Mutations in a nanobody directed at a bacterial DZANK-type domain-containing protein

Target sequence: MAVCNRCGKEMSDASVTTCEGNDSVTYPDGKALPTVPYDPGRLHLPKWFRCPDCNVVPGGRHHSNCDQEYCPNCGGQLISCDCFDAV

Starting nanobody: QVQLQESGGGLVAAGGSLRLSCAASGNIDSILMEGWYRQAPGKERELVASINRNGITSYADSVKGRFTISRDNAKNTVYLAMASLKPEDTAVYYCAALRKRSGSYPYRSEEDYYYWGQGTQVTVSS

Structure prediction before any mutation:
Amino acid sequence: MAVCNRCGKEMSDASVTTCEGNDSVTYPDGKALPTVPYDPGRLHLPKWFRCPDCNVVPGGRHHSNCDQEYCPNCGGQLISCDCFDAV
Amino acid sequence: QVQLQESGGGLVAAGGSLRLSCAASGNIDSILMEGWYRQAPGKERELVASINRNGITSYADSVKGRFTISRDNAKNTVYLAMASLKPEDTAVYYCAALRKRSGSYPYRSEEDYYYWGQGTQVTVSS
Repeated sequence: MAVCNRCGKEMSDASVTTCEGNDSVTYPDGKALPTVPYDPGRLHLPKWFRCPDCNVVPGGRHHSNCDQEYCPNCGGQLISCDCFDAV
Repeated sequence: QVQLQESGGGLVAAGGSLRLSCAASGNIDSILMEGWYRQAPGKERELVASINRNGITSYADSVKGRFTISRDNAKNTVYLAMASLKPEDTAVYYCAALRKRSGSYPYRSEEDYYYWGQGTQVTVSS
């Protein structure tokens, strides 16, 4: 269905549990922070529930452009937060 | 802005089958995933089955092999086909829709994450 642009894996493949290489976020000022792993508890989902957007397992790293990935800097949605705006 | 309308509940003998329906209207592009939850008297609400917009399904262990979730995209309707029903499946079944995330701030309550239907009773007699 959809292939991740970062790791090249098919997101609907149940054997794919995490996005390899999604270890840190680098911001325009050069700051790097660890990525936030998928936590179903944030969505009030059972502990076994895979990410409803990118299909990674609990504790896995989100695939690129996942709607459910949090920004480690601000806690908002990584793909749309203001932390990447140039001043 | 999303309305969910459930139907198909009722009384059925053990071993029987039912099909629940959940029709979605309004801003359906804002939905990431639909699912069915159930709540029996005195129990916590539990996720039963879900289907995301890519067609990936998930099931609670208690219903695997007996229940099947599906979607008809032309009708914006999600179905839960329930077979081999047991008295333990007796509950109010709620359709729910998980919202796509938007904006810079985390959501804080279920109202921020989900739209809910009104619930439909399923009763399985022994």

The site on the target consisted mostly of loops. The binder's CDR1, CDR2 and framework L47 gathered around target F49 and P52, while CDR3 reached target L43 and H44 on one side and D67, Q68, Y70 and G76 to C81 on the other. Numbering is sequential along each chain rather than by an antibody scheme, and all mutations were in the binder. Binding was never measured, and every structure and effect described here was computed.

1. Y59W enlarged a CDR2 aromatic residue that only grazed target W48. In the model, it appeared to have essentially no effect on binding, and the starting design remained the running best. Tryptophan likewise only grazed W48, suggesting that this position lay too far out for a larger ring to help.

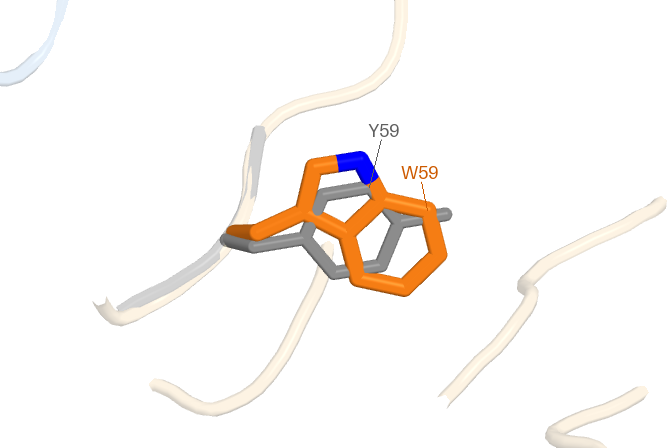
Y59W, with the old side chain gray and the new one orange; target residues, blue in the close-ups, are too distant to be drawn here. Only one of the repeated predictions is pictured each time, with dashes for its possible hydrogen bonds; some don't hold up in repeat predictions, and the text doesn't count them.

2. S58N altered a CDR2 serine resting against target F49, and S102T a CDR3 serine in marginal contact with target Q77. Predicted affinity went down, and the mutant was dropped. It could not be placed reliably on the target. Asparagine may have crowded F49, but the two mutations could not be separated.

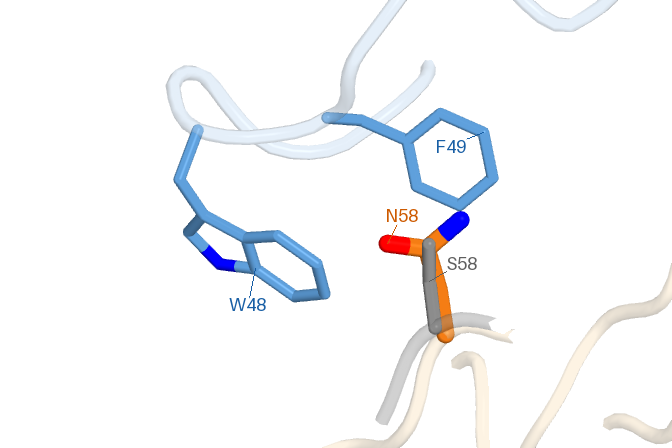
S58N beside target W48 and F49.

3. Y114L replaced a CDR3 tyrosine that lay against target L43 and hydrogen-bonded to its backbone. Predicted association was strongly disfavored relative to the running best, which was retained. No dependable binding geometry emerged. Leucine is hydrophobic but has no side-chain donor, so loss of the hydrogen bond was a plausible cause.

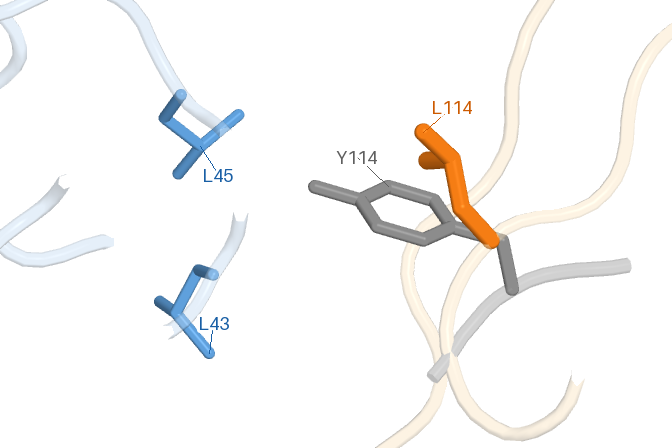
Y114L beside target L43 and L45.

4. I56A shortened a CDR2 residue in contact with target S12 and N55, while Y59R put a charge at the position skirting target W48. With these mutations, the modelled binder appeared to bind less tightly and was set aside. Its placement was uncertain. Alanine may have been too short to replace the isoleucine contacts, although arginine could also have contributed.

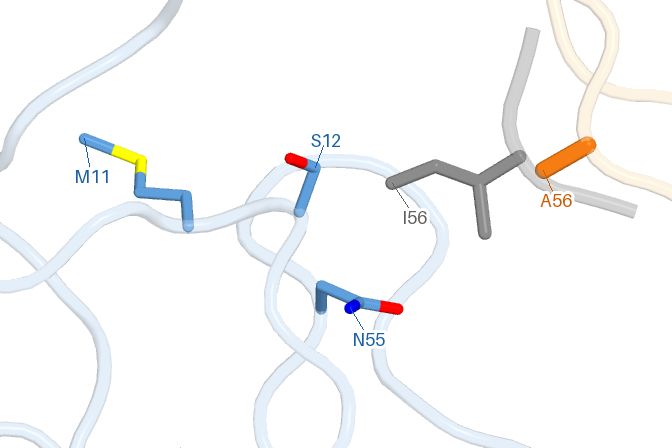
I56A with target M11, S12 and N55.

5. G103I and S104A altered neighboring CDR3 residues whose backbones hydrogen-bonded to those of target Q77 and G76, respectively; S104 also touched target C81. The predicted change in binding was negligible, and the pair was not kept. Both hydrogen bonds disappeared, I103 settled against target S80, and A104 found no lasting contact. Either the new packing compensated or those bonds had contributed little.

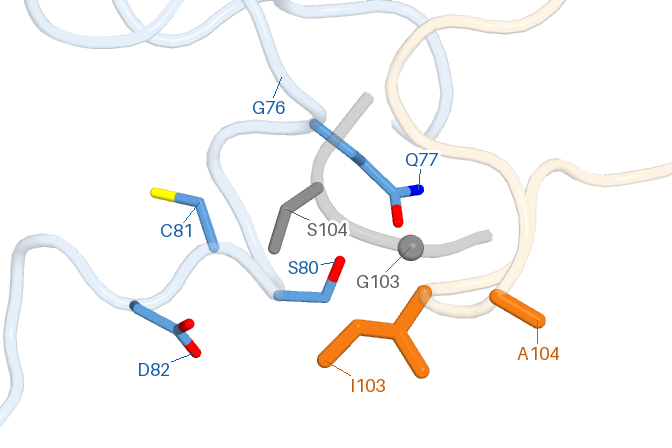
G103I and S104A with target G76, Q77, S80, C81 and D82.

6. S50V replaced a CDR2 serine adjoining target F49, and E110T shortened a CDR3 glutamate lying against target H44. Together they appeared to impair predicted binding and were discarded. The model settled on no trustworthy arrangement. Branched valine might have fitted poorly beside F49, or threonine might have fallen short of H44.

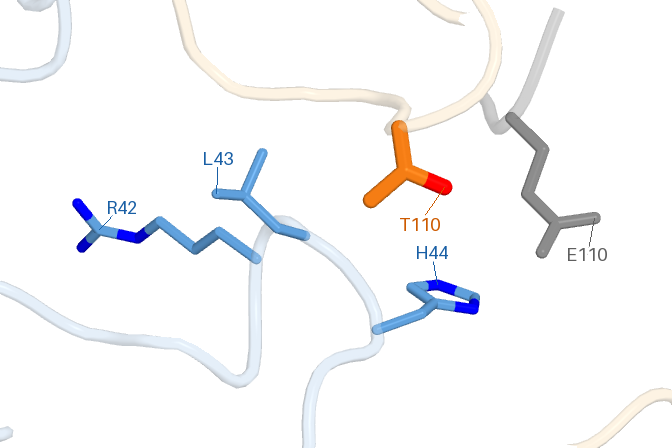
E110T near target R42, L43 and H44.

7. R101H changed a CDR3 arginine that touched target D67, Q68, Y70 and Q77, hydrogen-bonding to Y70 and, through its backbone, to Q77. Predicted affinity stayed about the same, and arginine was retained. Histidine gave up the Q68 contact and the Y70 hydrogen bond but added a backbone hydrogen bond to D67. Arginine's charge therefore seemed dispensable, even beside an aspartate.

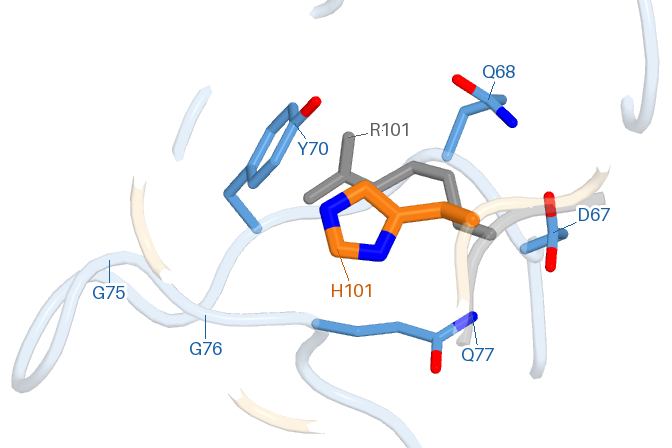
R101H among target D67, Q68, Y70 and Q77.

8. R101M placed methionine at the same position, where arginine spanned target D67, Q68, Y70 and Q77. Predicted association was strongly favored over the starting design, and this mutant became the running best. Methionine touched all four residues, with a backbone hydrogen bond to D67 replacing the bonds to Y70 and Q77, and binder K100 also came against D67. Histidine had formed the D67 bond without benefit, so the gain more likely arose from a flexible, nonpolar chain that covered the patch without burying a charge.

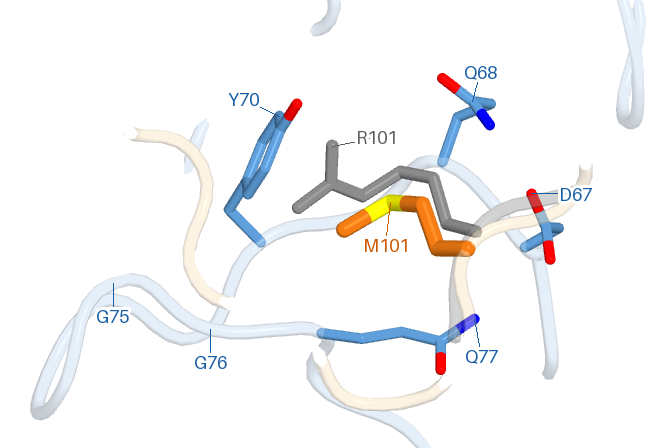
R101M among target D67, Q68, Y70 and Q77.

9. Y113L and Y114R replaced two CDR3 tyrosines that lay against target L43, the second also hydrogen-bonding to its backbone. With both, the modelled binder appeared to bind more tightly, and it became the running best, with M101 carried forward. L113 touched L43 and target H44, while binder E110 ceased to pack against H44. R114 preserved the backbone hydrogen bond, which leucine could not have made in mutant 3. This supported a need for a donor at 114, though neither mutation could be credited alone.

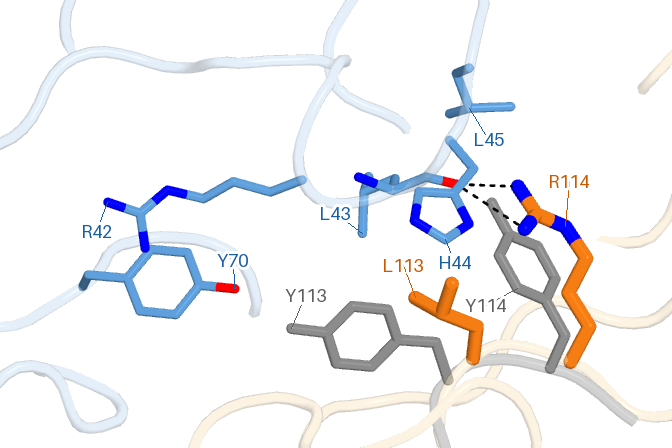
Y113L and Y114R near target R42, L43, H44 and L45.

10. S58G removed a side chain resting on target F49, and P106A replaced a CDR3 proline that brushed target Y70 and G75. The predicted change in binding was a decrease, so neither was adopted. Neither new residue held a persistent contact, and binder L47 lost touch with target P46. Both mutations increase backbone freedom, which may have loosened the loops.

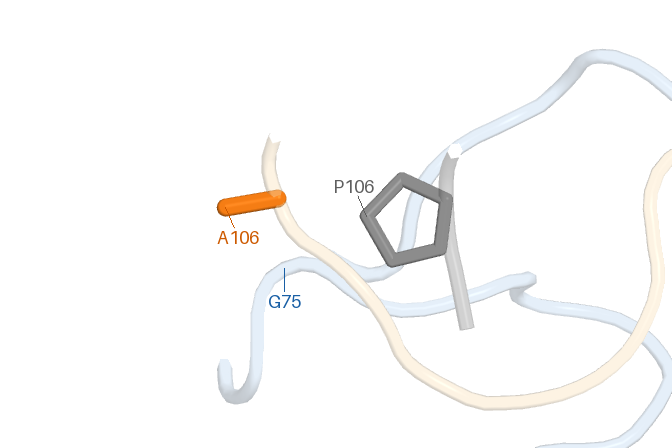
P106A near target G75, with the old binder superimposed on the new pose.

11. L113T put a smaller, polar residue in place of the leucine against target L43 and H44. It appeared to leave predicted binding roughly unchanged, and leucine stayed. Threonine only skimmed target R42 and H44, and binder E110 lost a hydrogen bond to H44. Binder S102, however, gained hydrogen bonds to target D67 and Q77, which perhaps offset those losses.

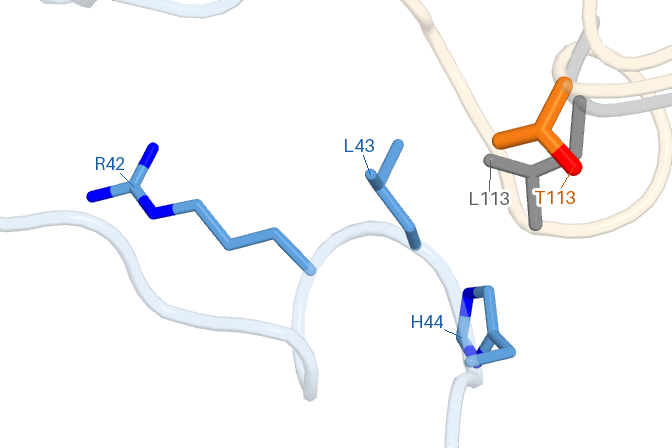
L113T beside target R42, L43 and H44.

12. N52H changed a CDR2 asparagine hydrogen-bonded to the backbone of target P52, and S104Y enlarged the serine touching target C81. Predicted affinity fell sharply, and the running best stood. H52 kept the hydrogen bond and added packing against P52, while Y104 moved from C81 to target G76. These contacts did not explain so large a loss, although either ring may have been hard to accommodate.

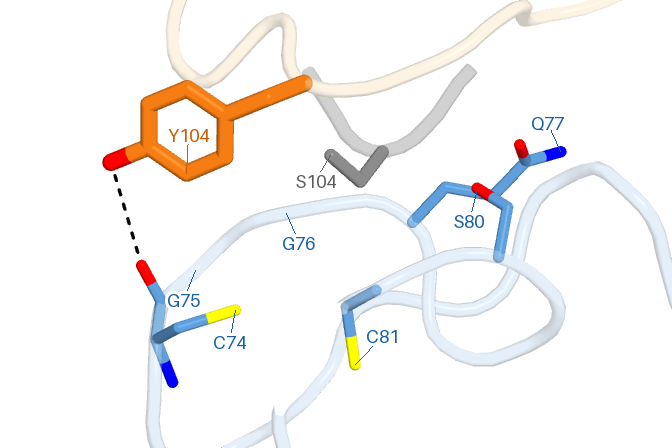
S104Y with target G76, Q77, S80 and C81.

13. L113W introduced a large aromatic residue where leucine met target L43 and H44. Predicted association was strongly disfavored relative to the running best, and the mutant was not pursued. Tryptophan reached the same residues, but binder M33 lost contact with target L45, and binder E110 lost its hydrogen bond to H44. Threonine had lost that bond too at little cost, so excess bulk displacing the surrounding interface was the likelier reason.

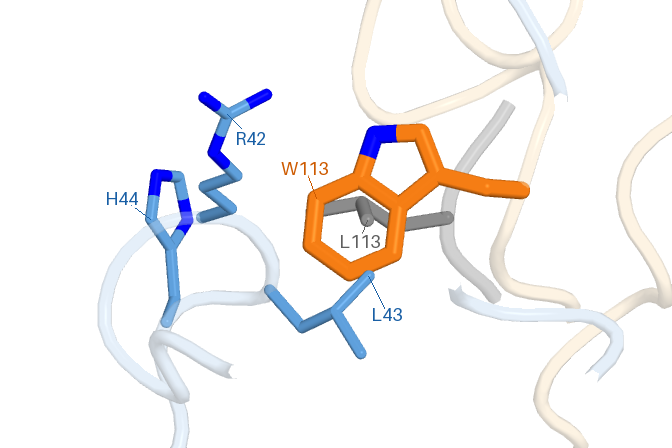
L113W beside target R42, L43 and H44.

14. M101H replaced the methionine that covered target D67, Q68, Y70 and Q77. With histidine, the modelled binder appeared to bind less tightly, and methionine was kept. The backbone hydrogen bond to D67 survived, but packing narrowed to Y70 and Q77. Binder L98 and K100 also parted from target L43 and D67, respectively. Consistent with mutants 7 and 8, a short polar ring seemed to fill this patch less well than methionine.

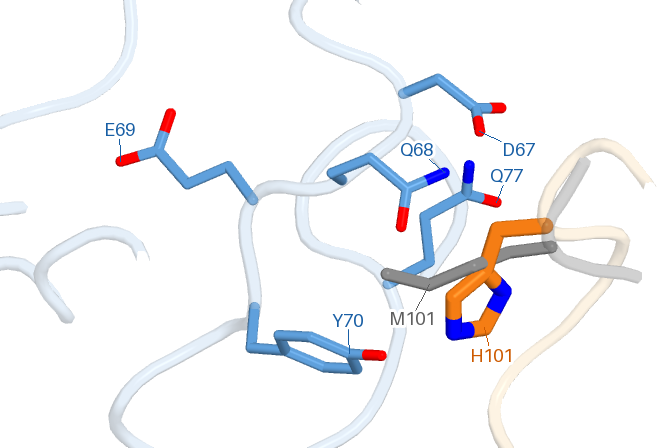
M101H among target D67, Q68, Y70 and Q77.

15. S50Y and S104N enlarged the serines against target F49 and C81, respectively. The computed change in binding was a decrease, and both serines were retained. Y50 reached target L45 as well as F49, whereas N104 made only glancing contact with target C74, G76 and C81. The contacts of binder L98 with target L43 and binder K100 with target D67 were lost, suggesting that added bulk at one or both positions shifted CDR3.

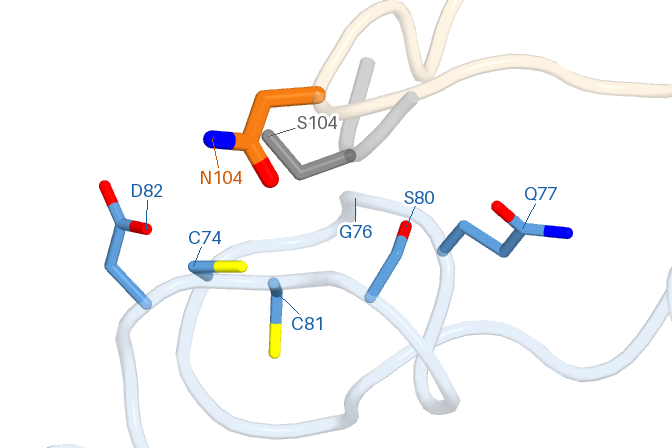
S104N with target C74, G76, Q77 and C81.

16. L32F altered a CDR1 leucine against target P52, D53 and Q68, while I56L changed the branching of the residue against target S12 and N55. The pair appeared to impair predicted binding severely and was dropped. F32 additionally reached target D67, but L56 left S12 and hardly met N55. Binder L98 lost target P52, binder K100 lost D67, and the backbone hydrogen bond of binder M101 switched from D67 to target Q77. Although binder E110 regained packing on target H44, phenylalanine's intrusion or leucine's poorer fit may have outweighed it.

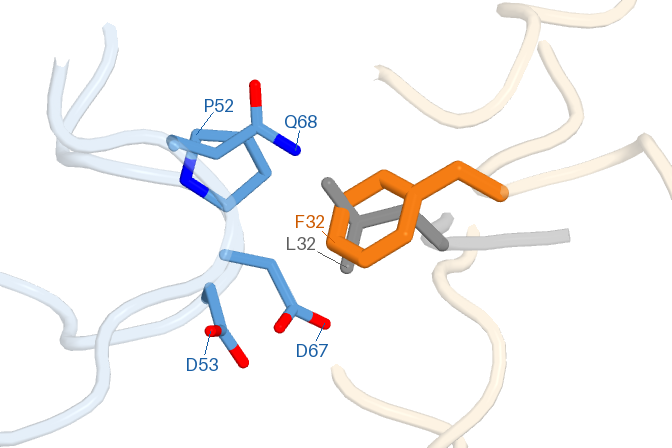
L32F with target P52, D53, D67 and Q68.

17. L32M substituted an unbranched chain for the leucine touching target P52, D53 and Q68. Predicted affinity went down, and the running best was unchanged. Methionine exchanged Q68 for target D67, and binder K100 again lost D67, while binder M101 gained a backbone hydrogen bond to target Q77. Like phenylalanine, the longer residue seemed to encroach on the contact between K100 and D67.

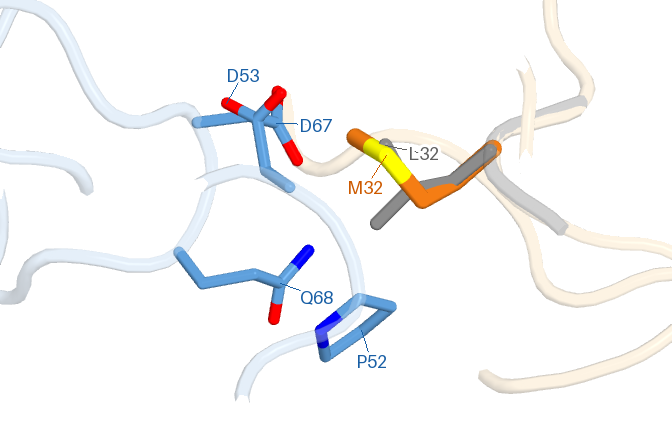
L32M with target P52, D53, D67 and Q68.

The best design overall was mutant 9, which carried R101M, Y113L and Y114R. It had a confidently modelled interface and was predicted to bind far better than the starting nanobody.

Final sequence: QVQLQESGGGLVAAGGSLRLSCAASGNIDSILMEGWYRQAPGKERELVASINRNGITSYADSVKGRFTISRDNAKNTVYLAMASLKPEDTAVYYCAALRKMSGSYPYRSEEDLRYWGQGTQVTVSS

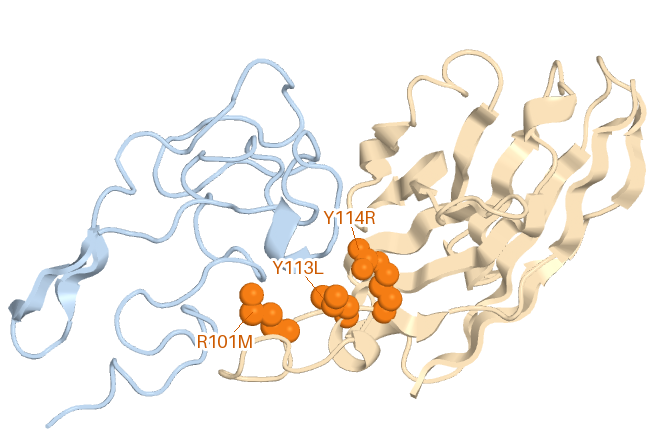
The final complex, with the target pale blue, the binder pale orange and the side chains that differ from the start as orange spheres.

The predictions favored a flexible, nonpolar side chain at binder position 101, where methionine covered target D67, Q68, Y70 and Q77 and outperformed arginine and histidine. Beside target L43 and H44, they favored a modest side chain at 113, either leucine or threonine, and a long hydrogen-bond donor at 114, such as arginine or tyrosine, to reach the L43 backbone. Leucine was preferred at 32, against target P52, D53 and Q68.

Binder M33, L47 and L98 supplied further hydrophobic contacts around target L43, F49 and P52 but were never varied. The case for keeping small serines at binder positions 50, 58 and 104, along with N52, I56, P106 and E110, was less certain because it rested on double mutants. The clearest changes to avoid, according to the predictions, were tryptophan at 113, a side chain without a donor at 114, and a longer residue at 32.